Engineer: How does a helical minibinder cover a surface where greasy side chains, on both helices and strands, lie among polar and charged groups? The target is UPF0145 protein NCTC10665_00277.

Target sequence: MIVTTTPSVEGKQIVEYKQVVFGEVIAGANFMRDFFAGITDVIGGRSSVYERRISRARQDALKELEEKAYALGANAIVGVEVNYTTVGTKSMFMVIASGTAVVVR

Starting binder: SKVEEFMRLYREGKRLVNELERALKDFRRETGVDSNKSNEELLRIHRKFLKKAQRLFSRMGEVQKDIKKVIKEIKKEDPEIAEELIELMRQ

A model of the two together, with the target as the first chain:
């Protein structure tokens, strides 16, 4: 699967436009626990390792994007964007990847 | 009282998290590959969800800050009660 931020794939032609696809990850598996852990961990003086979680979440969001494009019969995703939103304590974050699933030749 | 203020903030935090979970679930359902929506409609749904999620995250951050402040104040007066409230948040 070719994934690019550009509107086209260099050296190839888009022969079919499928649809916009999304991949999304929010704060691991338990939003309620992550929200309150952002309070209780700080009070307890524990530091967060959320920087590694953000990188992993970005990778997972992009993987989900590719899986959805693959399910549509696409071989490329163009115009890919990644959006990040975090809570101020970095206890929770959201990563959404978006792009257009296409077939290139 | 400070305990009453904590309970109000605690309930508001839970409400915001539940609202975020519902919003994400709705977004996933509305933007699925089998949704039969136009790209224009999908992008509109995406923008609406991002705006809502950003607003929720901002409010959640404020609640976290306020809870931390109230717990510190309770700790000064009654450390045992403060520990009970911290444990409540861990459940």
């Amino acid at each position: 699967m070719i994934v690019t931020t550009t509107p086209s794939v260099e050296g190839k032609q888009i022969v079919e436009y499928k649809q916009v696809v999304f991949g999304e990850v929010i704060a691991g598996a338990n939003f309620m626990r992550d929200f309150f852990a952002g309070i209780t961990d700080v009070i307890g003086g524990r530091s967060s390792v959320y920087e590694r979680r953000i990188s992993r979440a970005r990778q997972d969001a992009l993987k989900e994007l590719e899986e959805k494009a693959y399910a549509l019969g696409a071989n490329a995703i163009v115009g890919v964007e990644v959006n990040y939103t975090t809570v101020g304590t970095k206890s929770m974050f959201m990563v959404i990847a978006s792009g257009t699933a296409v077939v290139v030749r | 009282s400070k305990v009453e203020e904590f309970m109000r903030l605690y309930r508001e935090g839970k409400r915001l998290v539940n609202e975020l979970e519902r919003a994400l679930k709705d977004f996933r359902r509305e933007t699925g590959v089998d949704s039969n929506k136009s790209n224009e409609e999908l992008l509109r749904i995406h923008r609406k969800f991002l705006k809502k999620a950003q607003r929720l995250f901002s409010r959640m951050g404020e609640v976290q800050k306020d809870i931390k402040k109230v717990i510190k104040e309770i700790k000064k007066e009654d450390p045992e009660i403060a520990e009970e409230l911290i444990e409540l948040m861990r459940q």

Analyst: The structures are models, and every effect on binding is an estimate, untested by experiment.

Engineer: In the binder's second helix, K68 touches target I39 and V42, and I71 touches target I43. Would K68E/I71L make a stronger or weaker candidate?

Analyst: Neither; it is predicted to be equivalent, so the starting design stays. The glutamate retains only V42, while the leucine still meets I43.

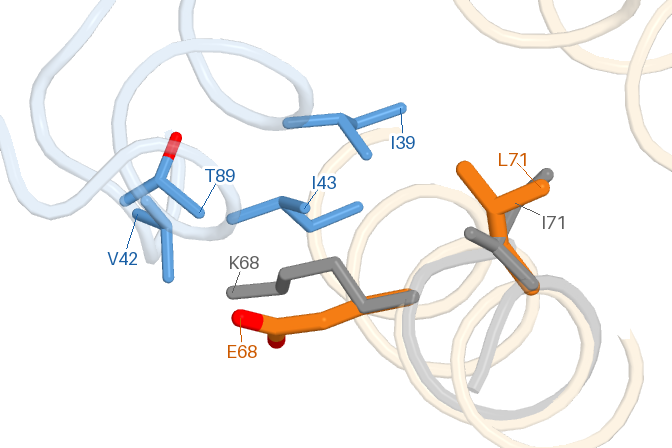
K68E/I71L is shown near target I39, V42 and I43, with old side chains gray, new ones orange and target residues blue. Throughout, dashed lines are the polar contacts of just the one model drawn; a bond that most other predictions lack is treated as absent in the text.

Engineer: Binder F49, in the same helix, rests on target strand residues M94 and I96. How does F49H fare?

Analyst: It fares better in the predictions and becomes the running best. Histidine trades those contacts for a hydrogen bond to target E24, while binder R28 shifts its salt bridge from E24 to target E64. A polar partner probably suits the E24 carboxylate.

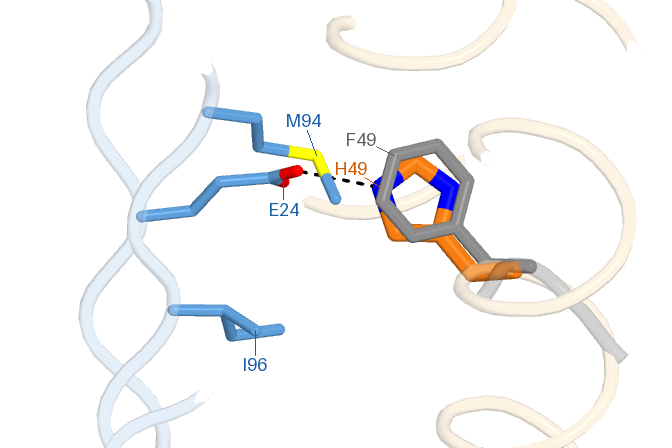
F49H is shown with target E24, M94 and I96.

Engineer: Binder G13, in the first helix, only grazes target F35. Is G13F worse at binding than the running best?

Analyst: Yes, it is predicted to be worse. The ring reaches target M32 and F35, but binder V17 loses both, suggesting that the added bulk displaces existing packing.

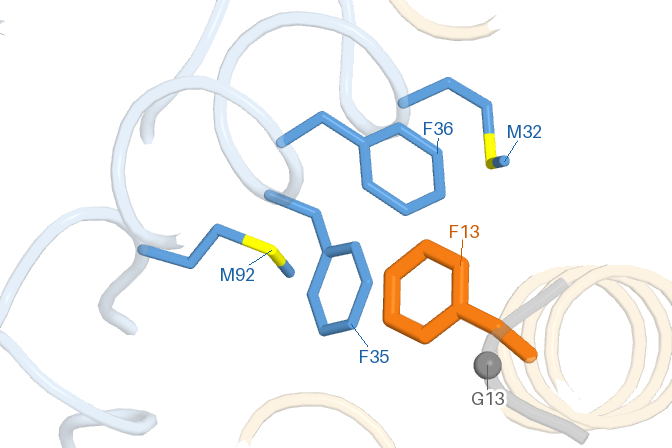
G13F appears beside target M32, F35 and F36.

Engineer: In the second helix, binder M60 contacts target F35, V87 and M92, and binder G61 hardly reaches V87. Is binding stronger or weaker with M60L/G61L?

Analyst: Weaker, as modeled. Binder L60 loses V87, while L61 meets target V87 and G88. Either the shorter reach at 60 or the bulk at 61 could be responsible.

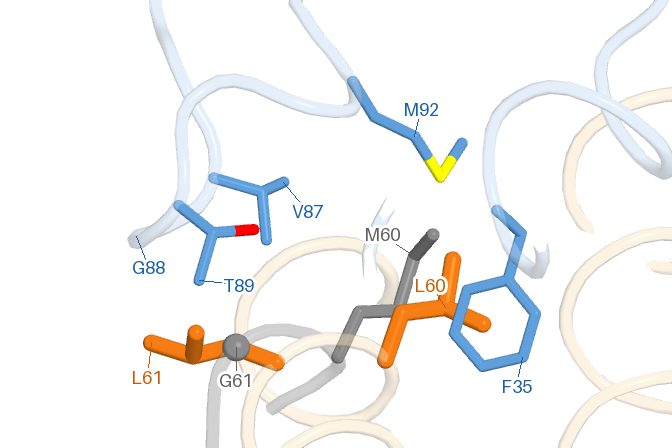
M60L/G61L is shown with target F35, V87, G88 and M92.

Engineer: Binder L24, in the first helix, touches target E24, I26 and F31; binder loop residue V33 touches target K68 and L72. Might L24H/V33I bind more poorly?

Analyst: No; better binding is expected, and both mutations carry forward. The histidine hydrogen-bonds to target E24 and keeps I26, while the isoleucine retains the valine's partners. Another polar partner for that carboxylate plausibly helps, though neither mutation is tested alone.

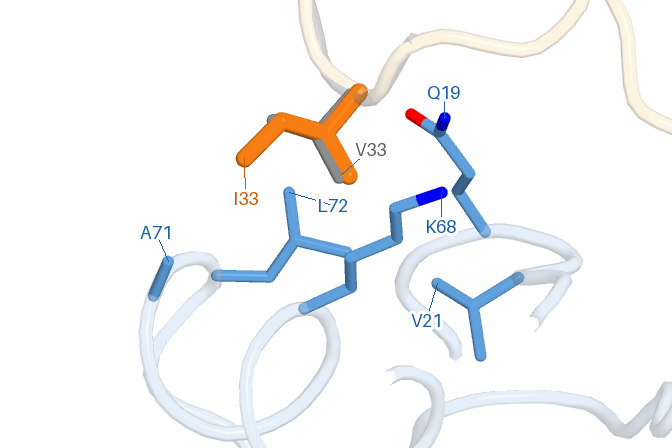
V33I appears near target K68, A71 and L72.

Engineer: Binder Q64, in the second helix, hydrogen-bonds to target T89, S91 and the F35 backbone, and lies against I39 and V87. Would Q64V be a stronger or weaker candidate?

Analyst: Weaker, the predictions suggest. Valine touches target F35 and I39 but forms none of those hydrogen bonds, which likely explains the decline.

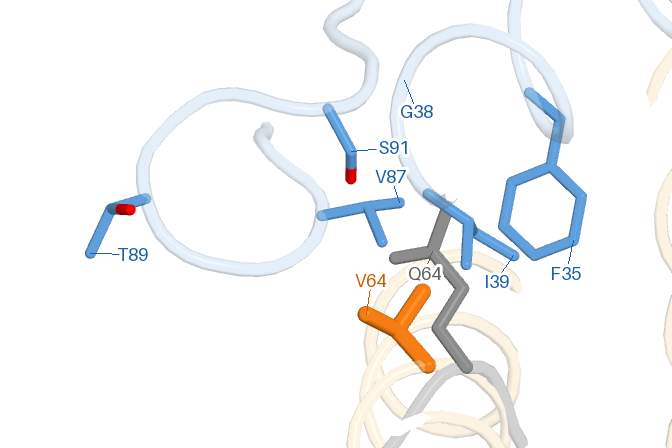
Q64V is shown with target F35, I39, T89 and S91.

Engineer: Binder R90, in the third helix, touches target T40. How does R90I compare with the running best?

Analyst: It fares about equally in the models and is not kept. Isoleucine also touches T40, so the charge seems dispensable.

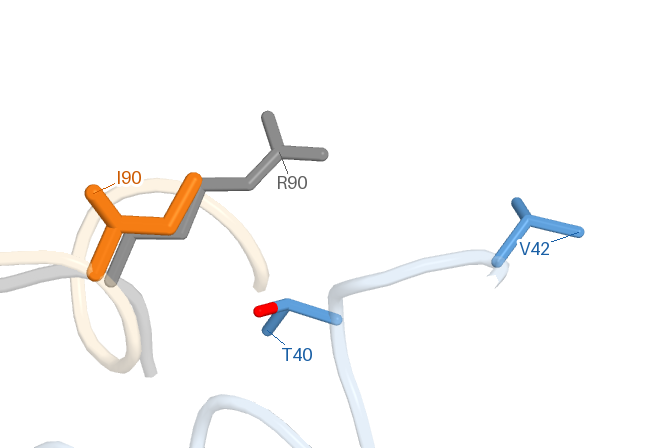
R90I appears beside target T40 and V42.

Engineer: Binder K14, in the first helix, lies against target M32 and F36. Is K14E worse at binding?

Analyst: No, predicted binding is comparable, and lysine stays. Glutamate keeps both contacts, which probably depend on the side chain's carbon stretch more than its charge.

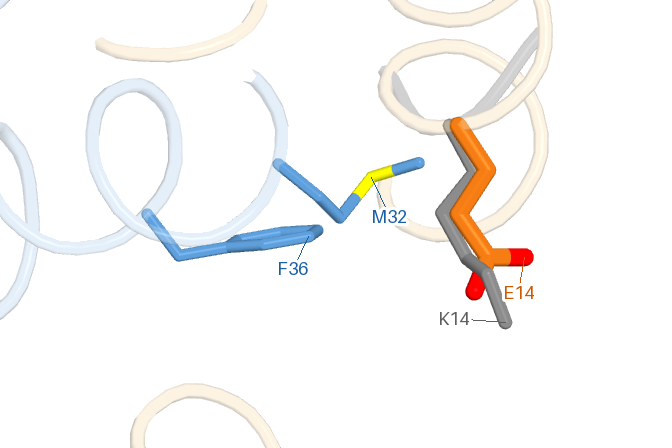
K14E is shown with target M32 and F36.

Engineer: In the second helix, binder F57 contacts target T85, T86, M92, F93 and M94, while binder M60 now touches target F35. Is binding stronger or weaker with F57M/M60L?

Analyst: Weaker, by prediction. Both new residues reach target V87, but M57 loses M94. A flat ring may cover these strands better, although M60L, shared with an earlier weaker variant, could also be the cause.

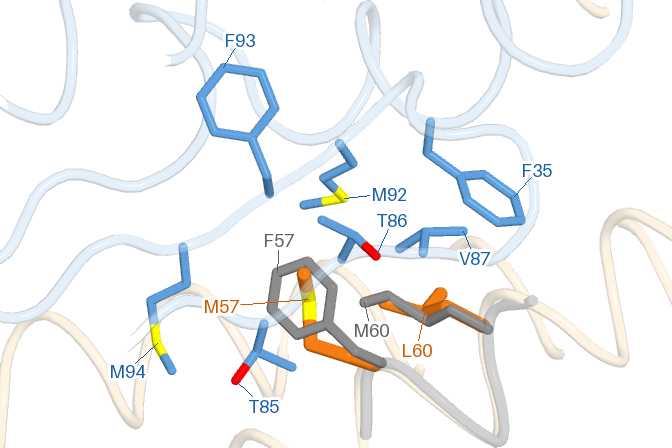
F57M/M60L appears with target F35, T85, V87, M92 and M94.

Engineer: Also in that helix, binder L43 touches target V20, and binder K68 touches target I39 and hydrogen-bonds to the G38 backbone. Might L43K/K68I bind more poorly?

Analyst: No; it is expected to bind better and becomes the running best. The new lysine keeps V20, while the isoleucine gives up the hydrogen bond and rests on target I39 and V42. A nonpolar residue plausibly suits that greasy patch better than lysine or glutamate, but the two mutations' contributions cannot be separated.

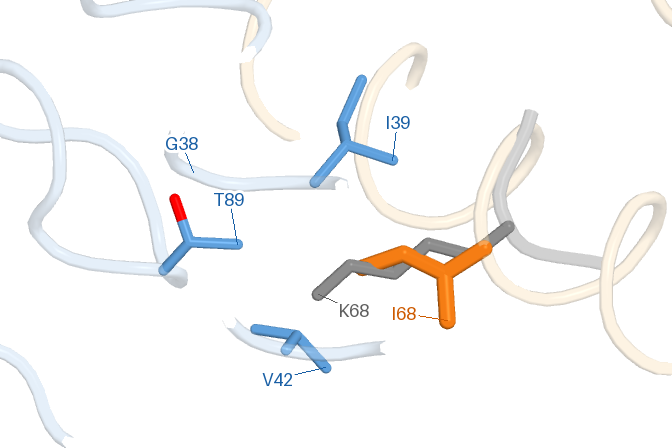
K68I is shown near target G38, I39 and V42.

Engineer: Binder F57 still covers target T85, T86, M92, F93 and M94. Would F57D be a stronger or weaker candidate?

Analyst: Far weaker, according to the models. Aspartate loses all those contacts and touches only target V87. It probably leaves the patch uncovered while placing a charge in largely nonpolar surroundings.

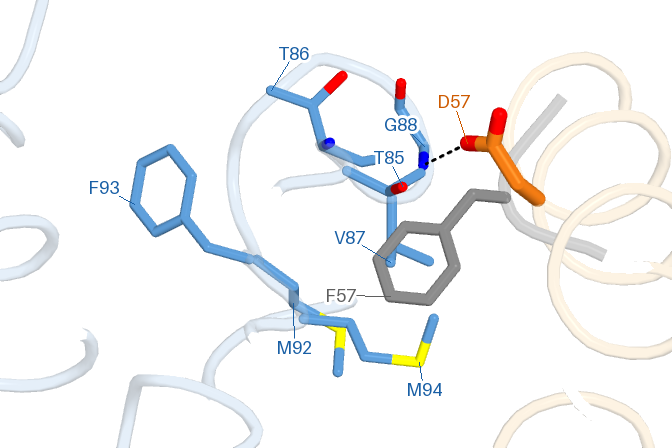
F57D appears with target T85, V87, M92, F93 and M94.

Engineer: Back at binder K14, against target M32 and F36, how does K14R fare?

Analyst: About equally, as computed, so it is not adopted. Arginine holds the same contacts, as glutamate does, again suggesting that charge matters little here.

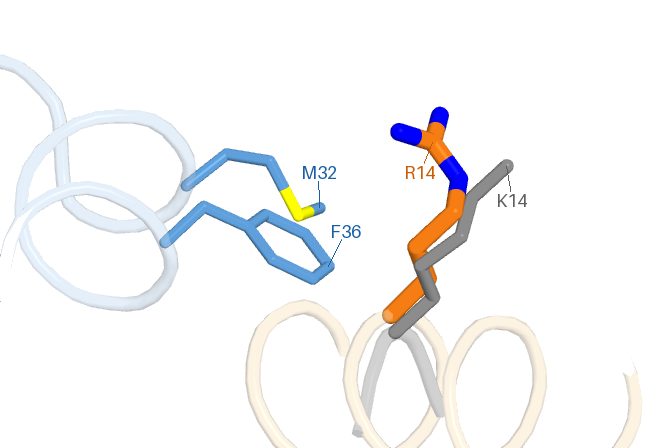
K14R is shown beside target M32 and F36.

Engineer: Binder L50, in the second helix, touches target N83. Is L50M worse at binding than the running best?

Analyst: No, they are predicted to be comparable, and leucine stays. Methionine keeps N83 and adds target M94 and I96; the contacts do not explain why that brings no gain.

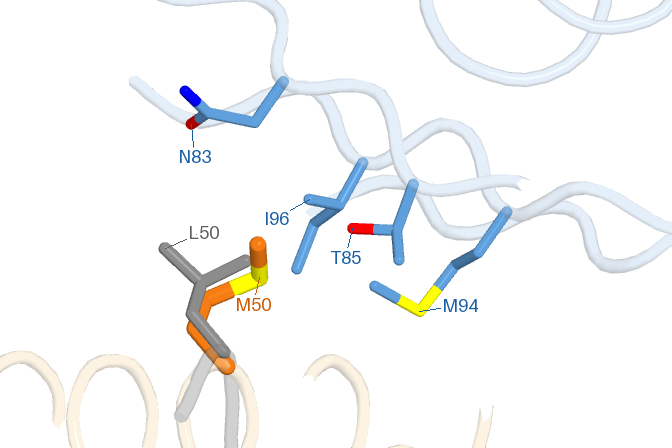
L50M appears with target N83, M94 and I96.

Engineer: Binder Q64 still links the target's F35 backbone with T89 and S91. Is binding stronger or weaker with Q64E?

Analyst: Weaker, as modeled. Glutamate hydrogen-bonds to target T89 and the backbone of G88 and T89, but loses the bonds to F35 and S91. Glutamine's amide can donate a hydrogen bond to a backbone carbonyl, which neither a carboxylate nor valine's side chain can do. That may explain both results.

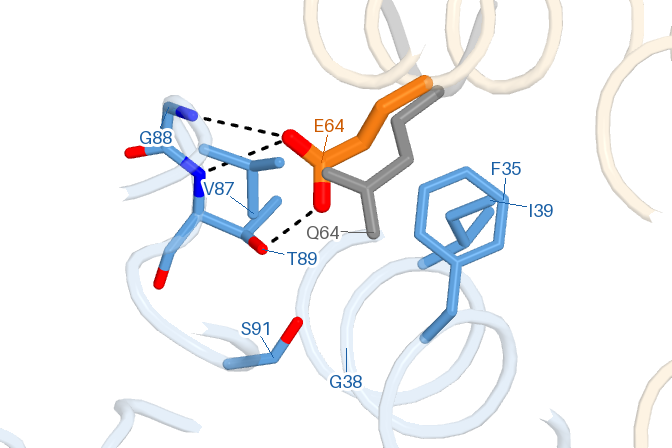
Q64E is shown with target F35, G88, T89 and S91.

Engineer: In the first helix, binder V17 nestles against target F31, M32 and F35, and binder R28 pairs with target E64, near the target's like-charged K68. Might V17Y/R28K bind more poorly?

Analyst: Yes, poorer binding is expected. Lysine preserves the salt bridge, but tyrosine loses F35, and binder L20 and H24 lose target F31. Tyrosine may be too large here, though R28K could contribute.

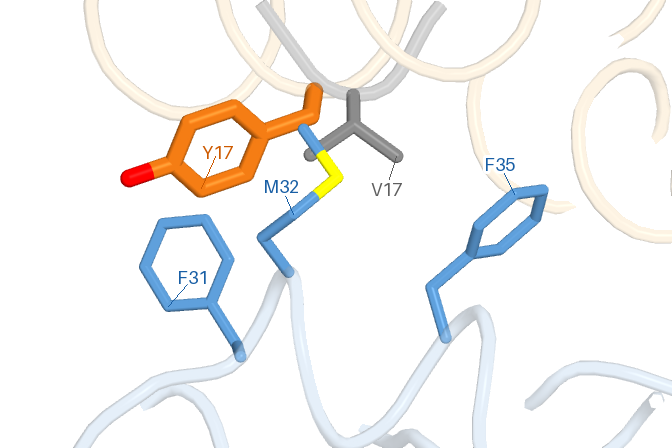
V17Y appears beside target F31, M32 and F35.

Engineer: In the second helix, binder N39 touches target Q19 and V20 and hydrogen-bonds to the V20 backbone, while binder A53 touches target M94. Would N39D/A53S be a stronger or weaker candidate?

Analyst: Neither; the predictions make it equivalent, and it is not kept. Both replacements preserve those contacts, including the hydrogen bond, which probably explains the tolerance.

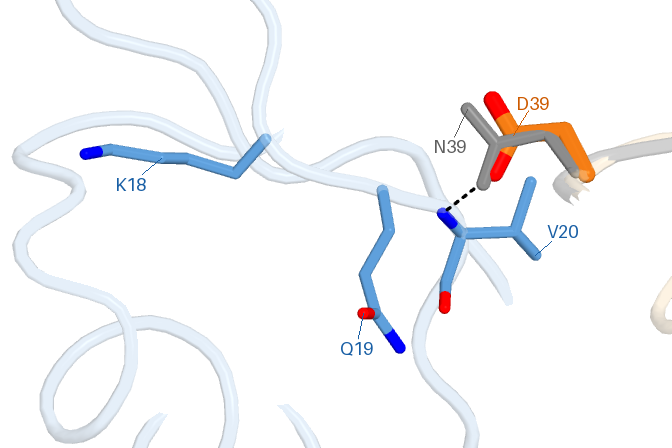
N39D is shown with target K18, Q19 and V20.

Engineer: Which design is best overall?

Analyst: The one carrying L24H/V33I/L43K/F49H/K68I. It is predicted to bind far better than the start, with a confidently modeled interface.

Final binder: SKVEEFMRLYREGKRLVNELERAHKDFRRETGIDSNKSNEELKRIHRKHLKKAQRLFSRMGEVQKDIIKVIKEIKKEDPEIAEELIELMRQ

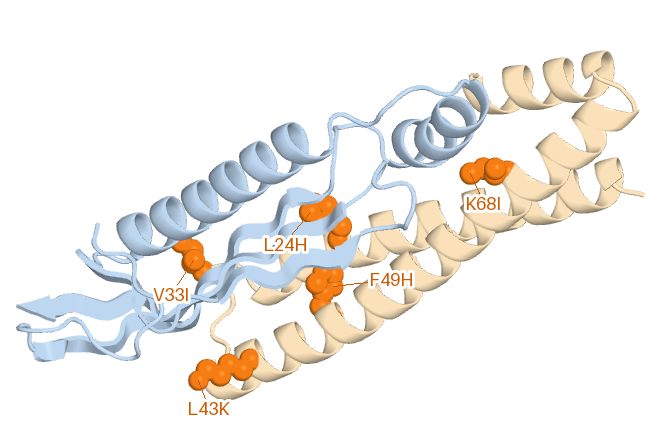
The whole final complex shows the target in pale blue, the binder in pale orange and the changed side chains as orange spheres.

Engineer: What does this target want from a binder?

Analyst: The predictions favor broad nonpolar packing with well-placed polar partners. On the binder, that means phenylalanine at 57 over the target's strands, glutamine at 64 bridging the target's F35 backbone and its T89 and S91 loop, and histidine at 49 facing target E24. They also favor histidine at 24 and isoleucine at 68, although these arrive together with I33 and K43 respectively. Compact V17 and flexible M60 look worth keeping, also on evidence from paired mutations.

The models disfavor aspartate at binder position 57 most strongly, and also a bulky ring at 13 or loss of the amide at 64. Changing the charge at 14 or 90, or adding contacts at 50, makes little predicted difference.